Designing an antibody Fv against a PPOX class oxidoreductase

An arginine on a helix, with two more arginines close behind it, marks this site on a PPOX class F420-dependent oxidoreductase from Actinomycetes. Everything said here about binding, structures and outcomes alike, comes from computed predictions rather than measurement.

Target sequence: MNLDADLRRILDGTPIAHLATVLSDGAPHSVPVWIGTEGEHVVILTGPGSQKARNIRRDPRVAISLTPPDNPFMPVIIRGTVVEWVDGDAGWAIVDRIATKYIGGPYSRTDLRVVALIEPDQQSVG

Starting Fv: VH: EVQLVESGGGLVQPGRSLRLSCAASGFTLRKYDMHWVRQAPGKGLEWVSGILAGLTSTDYADSVKGRFTISRDNAKNSLYLQMNSLRAEDTALYYCAKEPGYQGPGFLAIDYWGQGTLVTVSS VL: DIQMTQSPSSLSASVGDRVTITCRASQSISADLNWFQHKPGKAPKLLIYGASNLQSGVPSRFSGSGSGTDFTLTISSLQPEDFATYYCQQDYQSFDHTFGQGTKLEIK

Here is the predicted structure of the unmutated complex.
Amino acid sequence: MNLDADLRRILDGTPIAHLATVLSDGAPHSVPVWIGTEGEHVVILTGPGSQKARNIRRDPRVAISLTPPDNPFMPVIIRGTVVEWVDGDAGWAIVDRIATKYIGGPYSRTDLRVVALIEPDQQSVG
Amino acid sequence: EVQLVESGGGLVQPGRSLRLSCAASGFTLRKYDMHWVRQAPGKGLEWVSGILAGLTSTDYADSVKGRFTISRDNAKNSLYLQMNSLRAEDTALYYCAKEPGYQGPGFLAIDYWGQGTLVTVSS
Amino acid sequence: DIQMTQSPSSLSASVGDRVTITCRASQSISADLNWFQHKPGKAPKLLIYGASNLQSGVPSRFSGSGSGTDFTLTISSLQPEDFATYYCQQDYQSFDHTFGQGTKLEIK
């Protein structure tokens, strides 16, 4: 599913997104994440050993909700599937591009970071 | 048929190095999370290290961090454990272990183990 | 680091007995608990995954239950081939898959 132009503009800004994943007992897990785009994919970055990463490896279905900072009554909702993980130099290029929009510079190499590529199957703005 | 065959164990002096190998057959090793698990004489099972499917991401138990390195050779369909600065407490039977991959829905769990390779670290 | 406390450390039972082994996690691990059987000279064998799911080829006398911190492995009618050491193992994260200390089951 291609990203709508309005959704891409919002994701390429600096919203705080809320990523939902499923725990092994079926319970929901929700955490705030930085978010961006890579081609027609929605992207998030994470530590590869994190709970969200383990949940996705078990069940790749995800949901994302956010509101733009300047319009808290405009819900943005995405449902999709993680279809690819990117690490190494290619992963860090995406991580640094996302970090630059949020904090003005590259991400610290103190801990490992990987990128999850999300193929959307539903998207809604407003 | 899934098989995991460990090799490279043996008697080695403290402070020396040893490289363990695990040859996989019946599946493409890169598509699965792979682990090393060990059992010291008279003790239980201890997770040692893991490497994630299709990624270079790795981690280690605190007892071996900085001394051991897990790696994968996709062309040889093999997993390795490089063990440096060996100590007597590293004496154990070392198992190579496989989780199911992300190839379908379900829980992740180690579902296949090799028979193990014995490492003895002694003066 | 998630610690797994397994109980008892050993037990003896007769063929036909119902045997229960427990495992407690130091924090909630949802249903990310597996049970393994390990016999001397053999590789460990997966019995139960995800707390309660019976692995293919494992006899139905084995069952698992629990979620959160407290988990149980039950053998409903002990058979001679069930003497082994049993381990619980958490896999809540992609790494650091800690095991319980083990329960040695001896059959009289």
């Amino acid at each position: 599913m291609n990203l709508d132009a309005d959704l891409r503009r919002i994701l390429d800004g600096t919203p705080i997104a809320h990523l939902a994943t499923v725990l092994s007992d079926g319970a929901p897990h929700s955490v705030p994440v930085w978010i961006g785009t890579e081609g027609e994919h929605v992207v998030i970055l994470t530590g590869p050993g994190s709970q969200k990463a383990r949940n996705i490896r078990r069940d790749p279905r995800v949901a994302i909700s956010l509101t733009p900072p300047d319009n808290p009554f405009m819900p943005v909702i995405i449902r999709g599937t993680v279809v690819e993980w990117v690490d190494g130099d290619a992963g860090w290029a995406i991580v640094d591009r996302i970090a630059t929009k949020y904090i003005g510079g590259p991400y610290s190499r103190t801990d490992l970071r990987v990128v999850a590529l999300i193929e959307p199957d539903q998207q809604s703005v407003g | 048929e899934v098989q995991l065959v460990e090799s490279g164990g043996g008697l080695v002096q403290p402070g020396r190095s040893l490289r363990l190998s695990c040859a996989a057959s019946g599946f493409t090793l890169r598509k699965y999370d792979m682990h090393w698990v060990r059992q010291a004489p008279g003790k239980g099972l201890e997770w040692v290290s893991g490497i994630l499917a299709g990624l270079t991401s790795t981690d280690y138990a605190d007892s071996v961090k900085g001394r051991f390195t897990i790696s994968r050779d996709n062309a040889k369909n093999s997993l390795y454990l490089q063990m440096n600065s060996l100590r007597a407490e590293d004496t154990a039977l070392y198992y190579c272990a496989k989780e199911p991959g992300y190839q379908g829905p379900g829980f992740l769990a180690i579902d296949y183990w090799g028979q193990g390779t014995l490492v003895t670290v002694s003066s | 680091d998630i610690q797994m406390t397994q109980s008892p450390s050993s037990l003896s039972a007769s063929v036909g007995d119902r045997v229960t082994i427990t495992c407690r996690a130091s924090q909630s691990i949802s249903a990310d608990l597996n049970w393994f059987q390990h016999k001397p000279g053999k590789a460990p064998k997966l019995l139960i995954y995800g707390a309660s799911n019976l692995q293919s080829g494992v006899p139905s006398r084995f069952s698992g239950s629990g979620s959160g911190t407290d988990f149980t492995l039950t053998i409903s009618s002990l058979q001679p081939e069930d003497f082994a050491t049993y381990y619980c193992q958490q896999d809540y994260q992609s790494f650091d898959h800690t095991f319980g200390q083990g329960t040695k089951l001896e059959i009289k």

Binder residues are labelled HC (heavy chain) or LC (light chain), while unlabelled residues belong to the target. Numbering is sequential along each chain. The central arginine, R54, initially forms salt bridges with HC D33, HC E99 and LC D91. Its neighbors R57 and R58 are flanked by loops carrying S24 and D25 on the LC side and P48 and D87 on the HC side. Each round modifies the baseline, the best design so far.

Round 1 replaces H with Y at LC position 97, in CDR-L3, and the modelled interface improves. The histidine only grazes R54, whereas the tyrosine packs against it and forms a hydrogen bond. The longer, hydroxyl-tipped ring probably supplies the missing reach. This design becomes the baseline.

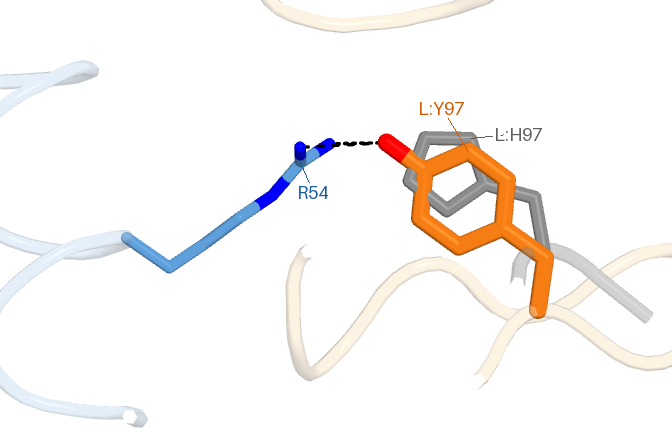
LC H to Y at position 97 beside R54, with the old side chain gray, the new one orange and target residues blue. Throughout, dashed lines are the polar contacts of just the one model drawn; a bond that most other predictions lack is treated as absent in the text.

Round 2 combines G to N at HC position 101, D to F at LC position 32 and Y to I at LC position 92. The calculation strongly disfavors it. No reliable complex emerges, so new contacts cannot be read. In the baseline, HC G101 skims R57, LC Y92 contacts Q51, and LC D32 bonds to S24 and R58. Phenylalanine cannot reproduce that aspartate's side-chain bonds, a plausible but unisolated cause. The baseline stands.

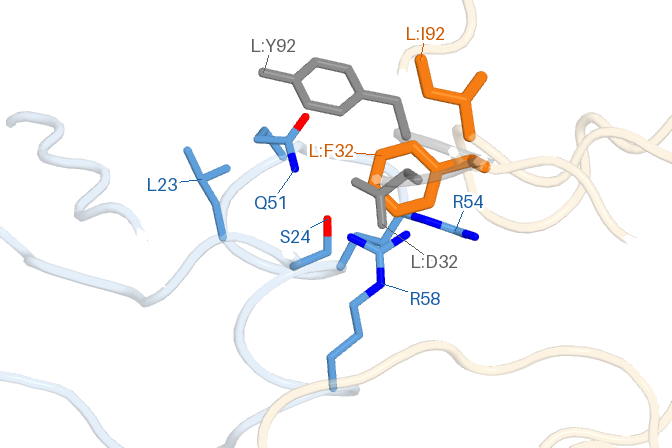
LC D to F at position 32 and Y to I at position 92, with S24, Q51 and R58.

Round 3 alters CDR-L1: I to V at position 29, A to R at position 31 and D to E at position 32. The result is expected to be a weaker binder and is set aside. LC E32 keeps the salt bridge to R58 but loses the hydrogen bonds to S24. LC R31 gives up the alanine's contacts with S24 and D25, and LC V29 loses a faint touch on S24. The whole pose shifts, suggesting that this loop needs short side chains here.

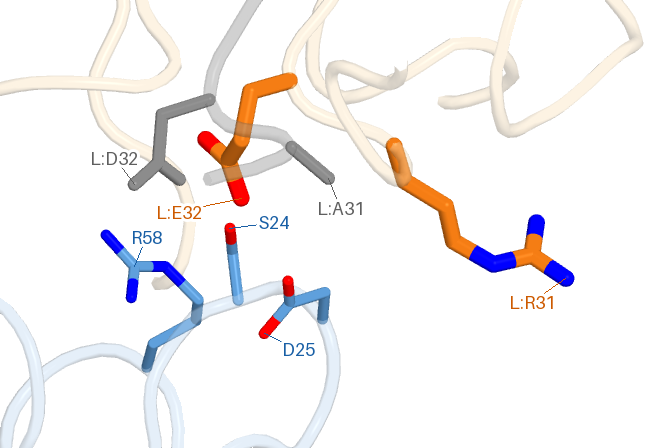
LC D to E at position 32 and A to R at position 31, with S24, D25 and R58.

Round 4 brings Y to K at HC position 102, S to H at LC position 30 and Y to L at LC position 92. It is superior by the score and becomes the baseline. LC H30 keeps a hydrogen bond to D25 and packs on L23 and D25, though the serine's bond to S24 goes, as does that of LC S67 to D25. LC L92 preserves the packing and backbone bond to Q51, and HC K102 makes no lasting contact. The histidine's broader surface may help, but credit cannot be divided.

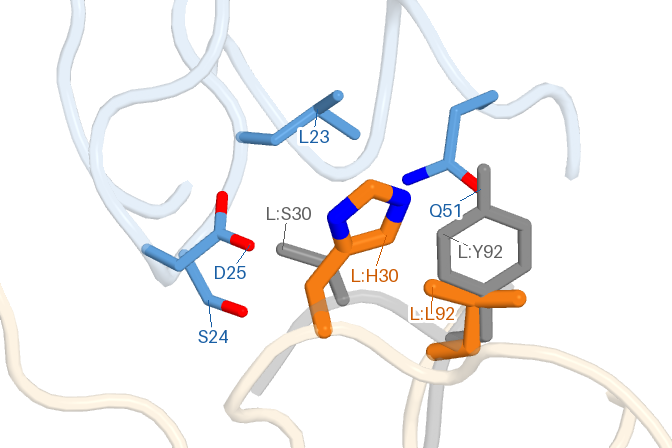
LC S to H at position 30 and Y to L at position 92, with L23, S24, D25 and Q51.

Round 5 makes three HC replacements: R to N at position 30, T to N at position 58 and Q to G at position 103. The calculation favors them, and all are carried forward. None does more than brush the target, before or after, so their own contacts do not explain the gain. Elsewhere, HC S57 in CDR-H2 acquires backbone and side-chain hydrogen bonds to D87, perhaps an indirect effect.

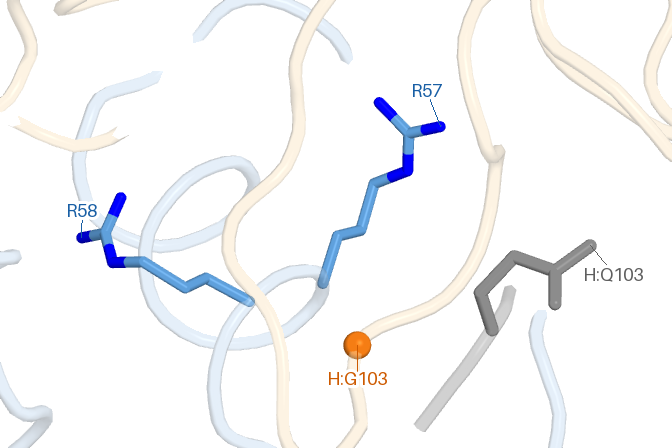
HC Q to G at position 103 with R57 and R58, the old binder overlaid on the new pose.

Round 6 tries D to S at HC position 33, K to N at HC position 102 and F to L at LC position 95. The modelled interface deteriorates sharply, and the baseline is kept. Uncharged HC S33 loses the salt bridge to R57, and the smaller LC L95 no longer rests on P48 and G49. HC N102 offers only glancing contact with R57 and W85, while CDR-H2 loses bonds to D87.

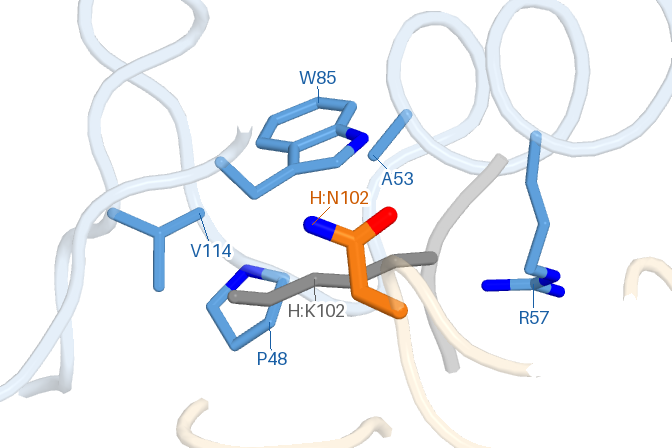
HC K to N at position 102 with R57 and W85, the old binder overlaid on the new pose.

Round 7 replaces only S with N at HC position 57. A much weaker binder is expected, so it is dropped. The serine packs on P48 and bonds to D87, but the asparagine holds no stable contact. HC T56 also loses D87, and HC L55 leaves W85 for P48. Polarity alone evidently does not keep this loop seated.

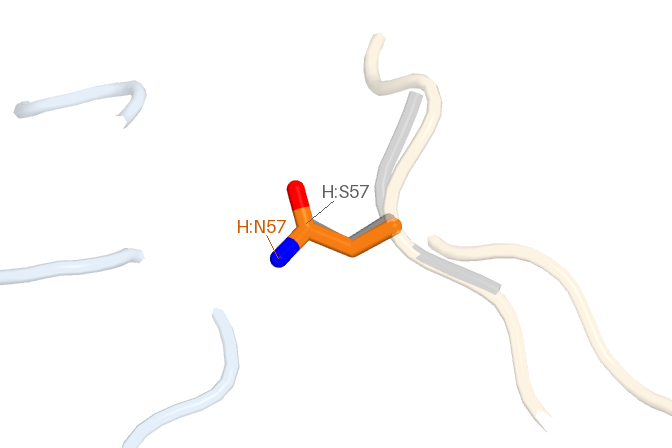
HC S to N at position 57, the old binder overlaid on the new pose, with no target residue near enough to draw.

Round 8 joins L to P at HC position 55, S to R at HC position 57 and L to F at LC position 92. It is far inferior by the score and is discarded. HC P55 contacts L112 instead of W85 and D87. HC R57, despite its complementary charge, does not engage D87, and HC T56 lets go too. LC F92 lacks the leucine's backbone bond to Q51. A new salt bridge from HC K102 to D87 does not compensate.

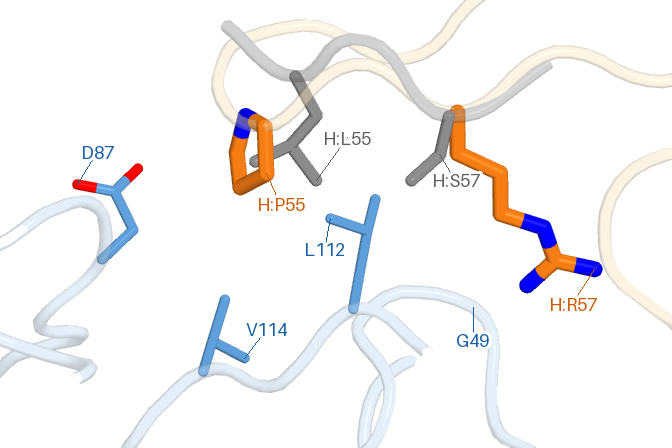
HC S to R at position 57 and L to P at position 55, with D87 and L112, the old binder overlaid on the new pose.

Round 9 tests N to V at HC position 58, S to D at LC position 94 and Y to Q at LC position 97. The calculation heavily disfavors the set, leaving the baseline unchanged. LC D94 trades a hydrogen bond to R54 for salt bridges with R54 and R57, but LC Q97 scarcely reaches R54. HC V58 still just brushes L112, while HC S57 releases D87. The added charge pairs apparently cannot offset these losses.

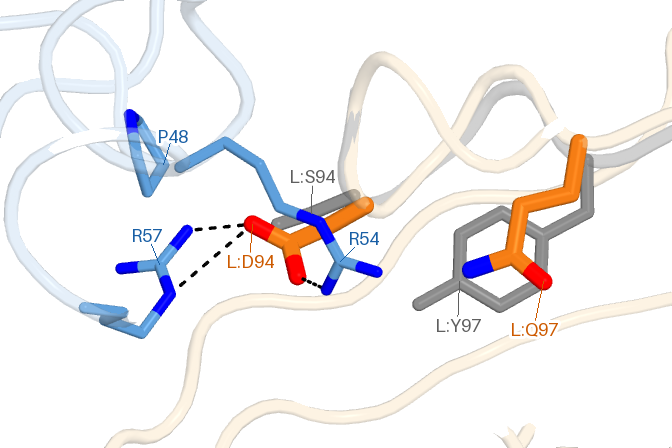
LC S to D at position 94 and Y to Q at position 97, with R54 and R57.

In round 10 the HC receives D to W at position 33, S to N at position 57 and F to H at position 107. The modelled interface deteriorates greatly, and none is kept. HC W33 packs on R57 but cannot form the salt bridge, and HC H107 loses the phenylalanine's packing on R58. HC N57 lies against L112, and the loop's hydrogen bonds to D87 vanish, as in round 7.

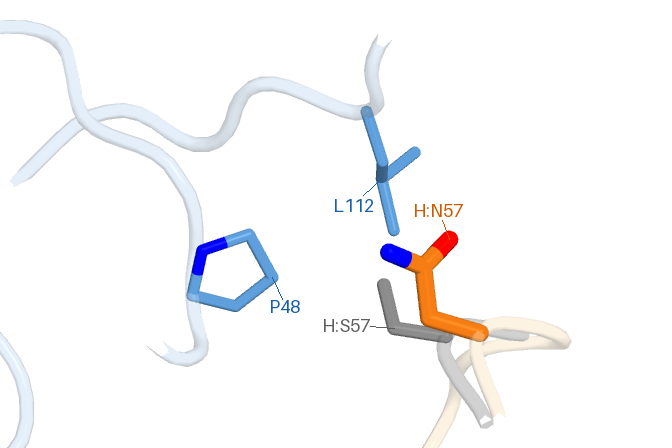
HC S to N at position 57 with P48 and L112, the old binder overlaid on the new pose.

Round 11 makes T to S at HC position 56, G to T at HC position 106 and A to S at LC position 31. This design is inferior by the score and is not adopted. HC S56 still bonds to D87, HC T106 still skims R58, and LC S31 retains S24 and D25. Those contacts leave the decline unexplained, although hydrogen bonds from HC S57 to D87 and LC Q93 to Q51 disappear.

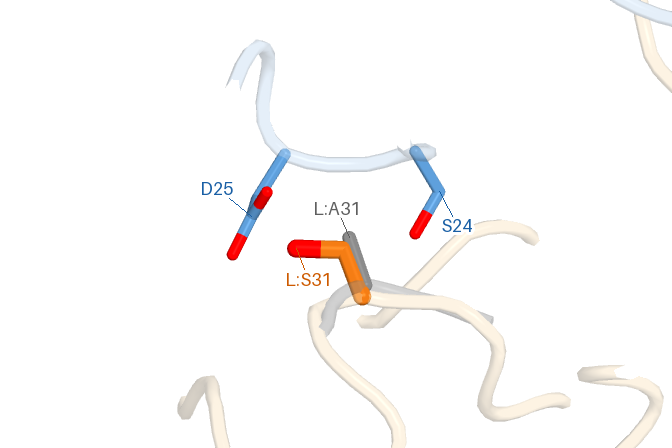
LC A to S at position 31, with S24 and D25.

Round 12 introduces S to Y at HC position 57, N to W at HC position 58 and S to E at LC position 94. It is expected to bind far more weakly, so the baseline remains. HC Y57 spreads over P48, G49 and L112 without bonding to D87, and HC W58 finds no partner. LC E94 forms salt bridges with R54 and R57, but HC D33 loses its own to R57. The two acids may be competing.

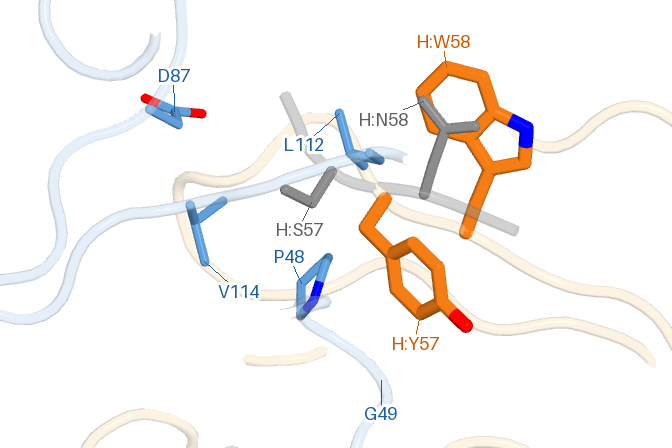
HC S to Y at position 57 and N to W at position 58, with P48, G49, D87 and L112.

Round 13 replaces S with G at HC position 57 alone. The calculation strongly disfavors it, and the serine stays. Glycine merely brushes P48 and L112, while HC T56 loses D87 and HC L55 loses W85. Since both smaller and larger residues fare badly, crowding cannot be the whole explanation. Serine probably offers a hydroxyl at just the distance needed to anchor the loop.

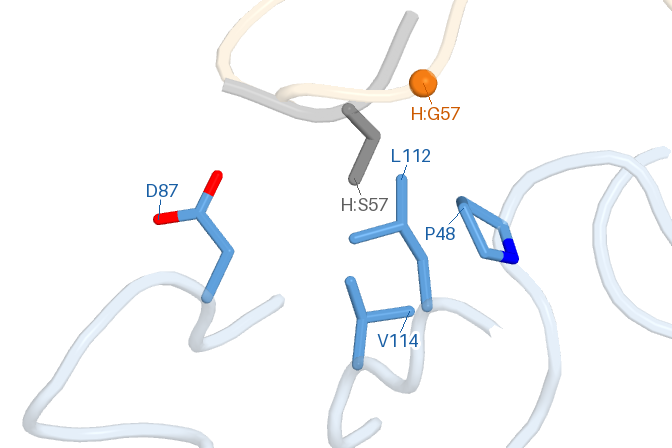
HC S to G at position 57, with P48, D87 and L112.

Round 14 combines G to V at HC position 103, D to E at LC position 32 and Q to Y at LC position 93. By the score it is much inferior, and it is set aside. LC E32 again keeps R58 but forfeits the hydrogen bonds to S24. LC Y93 packs along G49, S50 and Q51 without the glutamine's hydrogen bond, and LC S94 and LC Y97 loosen their hold on R54. HC V103 stays off the target. Wider packing seems a poor substitute for these polar contacts.

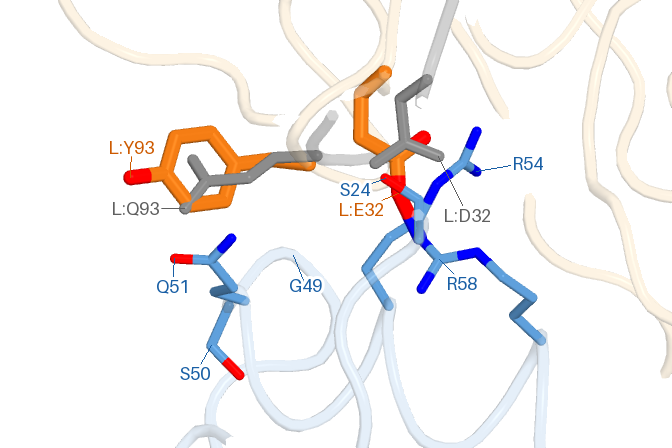
LC Q to Y at position 93 and D to E at position 32, with S24, Q51 and R58.

Round 15 applies L to Y at HC position 108, S to D at LC position 94 and F to P at LC position 95. It is strongly disfavored by the calculation and is not kept. No dependable pose is found. HC L108 ordinarily nestles against R54, R57 and R58, where tyrosine may be too bulky. The hydrogen bond of LC S94 to R54 and the packing of LC F95 on P48 and G49 are also at stake, so the cause is unresolved.

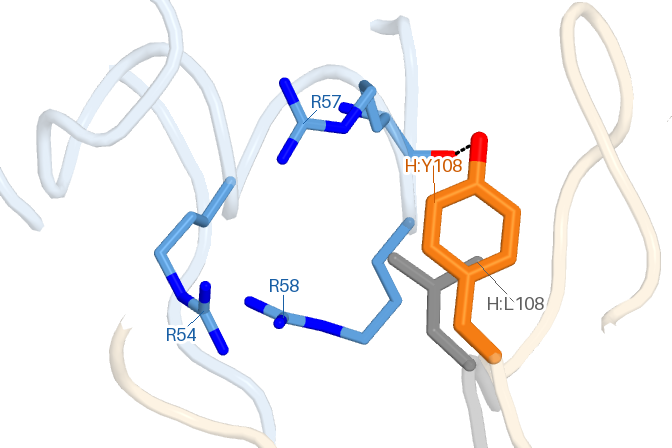
HC L to Y at position 108, with R54, R57 and R58.

Round 16 uses N to R at HC position 58, G to S at HC position 106 and D to Y at LC position 91. The modelled interface deteriorates markedly, and the baseline holds. LC Y91 retains the backbone bond to R54 but loses the salt bridge, a likely contributor. LC L92 and LC Q93 also lose hydrogen bonds to Q51. The HC replacements affect only marginal contacts with L112 and R58.

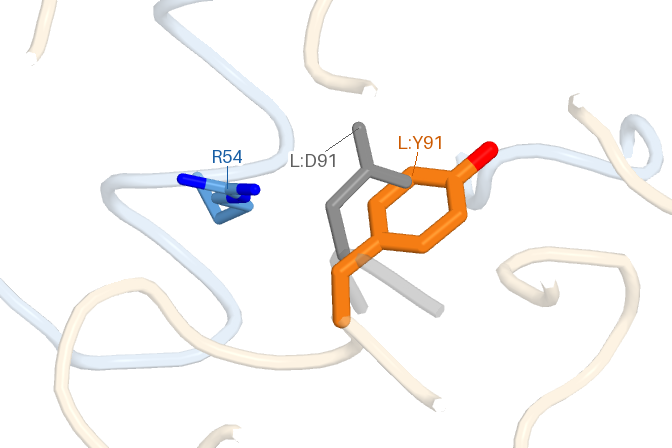
LC D to Y at position 91, with R54.

The best design is that of round 5, which carries the replacements of rounds 1, 4 and 5. It is far superior to the start by the score, and its interface is predicted with confidence.

Final Fv: VH: EVQLVESGGGLVQPGRSLRLSCAASGFTLNKYDMHWVRQAPGKGLEWVSGILAGLTSNDYADSVKGRFTISRDNAKNSLYLQMNSLRAEDTALYYCAKEPGKGGPGFLAIDYWGQGTLVTVSS VL: DIQMTQSPSSLSASVGDRVTITCRASQSIHADLNWFQHKPGKAPKLLIYGASNLQSGVPSRFSGSGSGTDFTLTISSLQPEDFATYYCQQDLQSFDYTFGQGTKLEIK

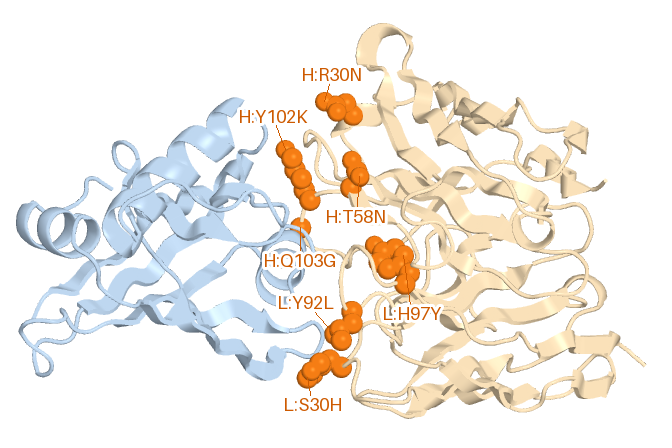
The final complex, with the target pale blue, the binder pale orange and side chains that differ from the start as orange spheres.

The predictions favor a binder that meets the arginine helix with well-placed acids: HC E99 and LC D91 for R54, HC D33 for R57, and LC D32 for R58. HC L108 and HC F107 provide nonpolar packing, while LC Y97 and LC S94 add neutral hydrogen bonds to R54. On one flank, the S24 and D25 loop suits small LC A31, short acidic LC D32 and the polar ring of LC H30. Q51 takes hydrogen bonds from the LC L92 backbone and LC Q93, and P48 and G49 take the ring of LC F95. On the other flank, D87 suits the small hydroxyl residues HC T56 and HC S57, with HC L55 resting on W85.

The clearest thing to avoid is replacing HC S57, a lesson supported by single replacements. On the less certain evidence of combined replacements, the predictions also disfavor removing the established acids, lengthening LC D32, adding an acid at LC position 94, and exchanging hydrogen bonds for bulk.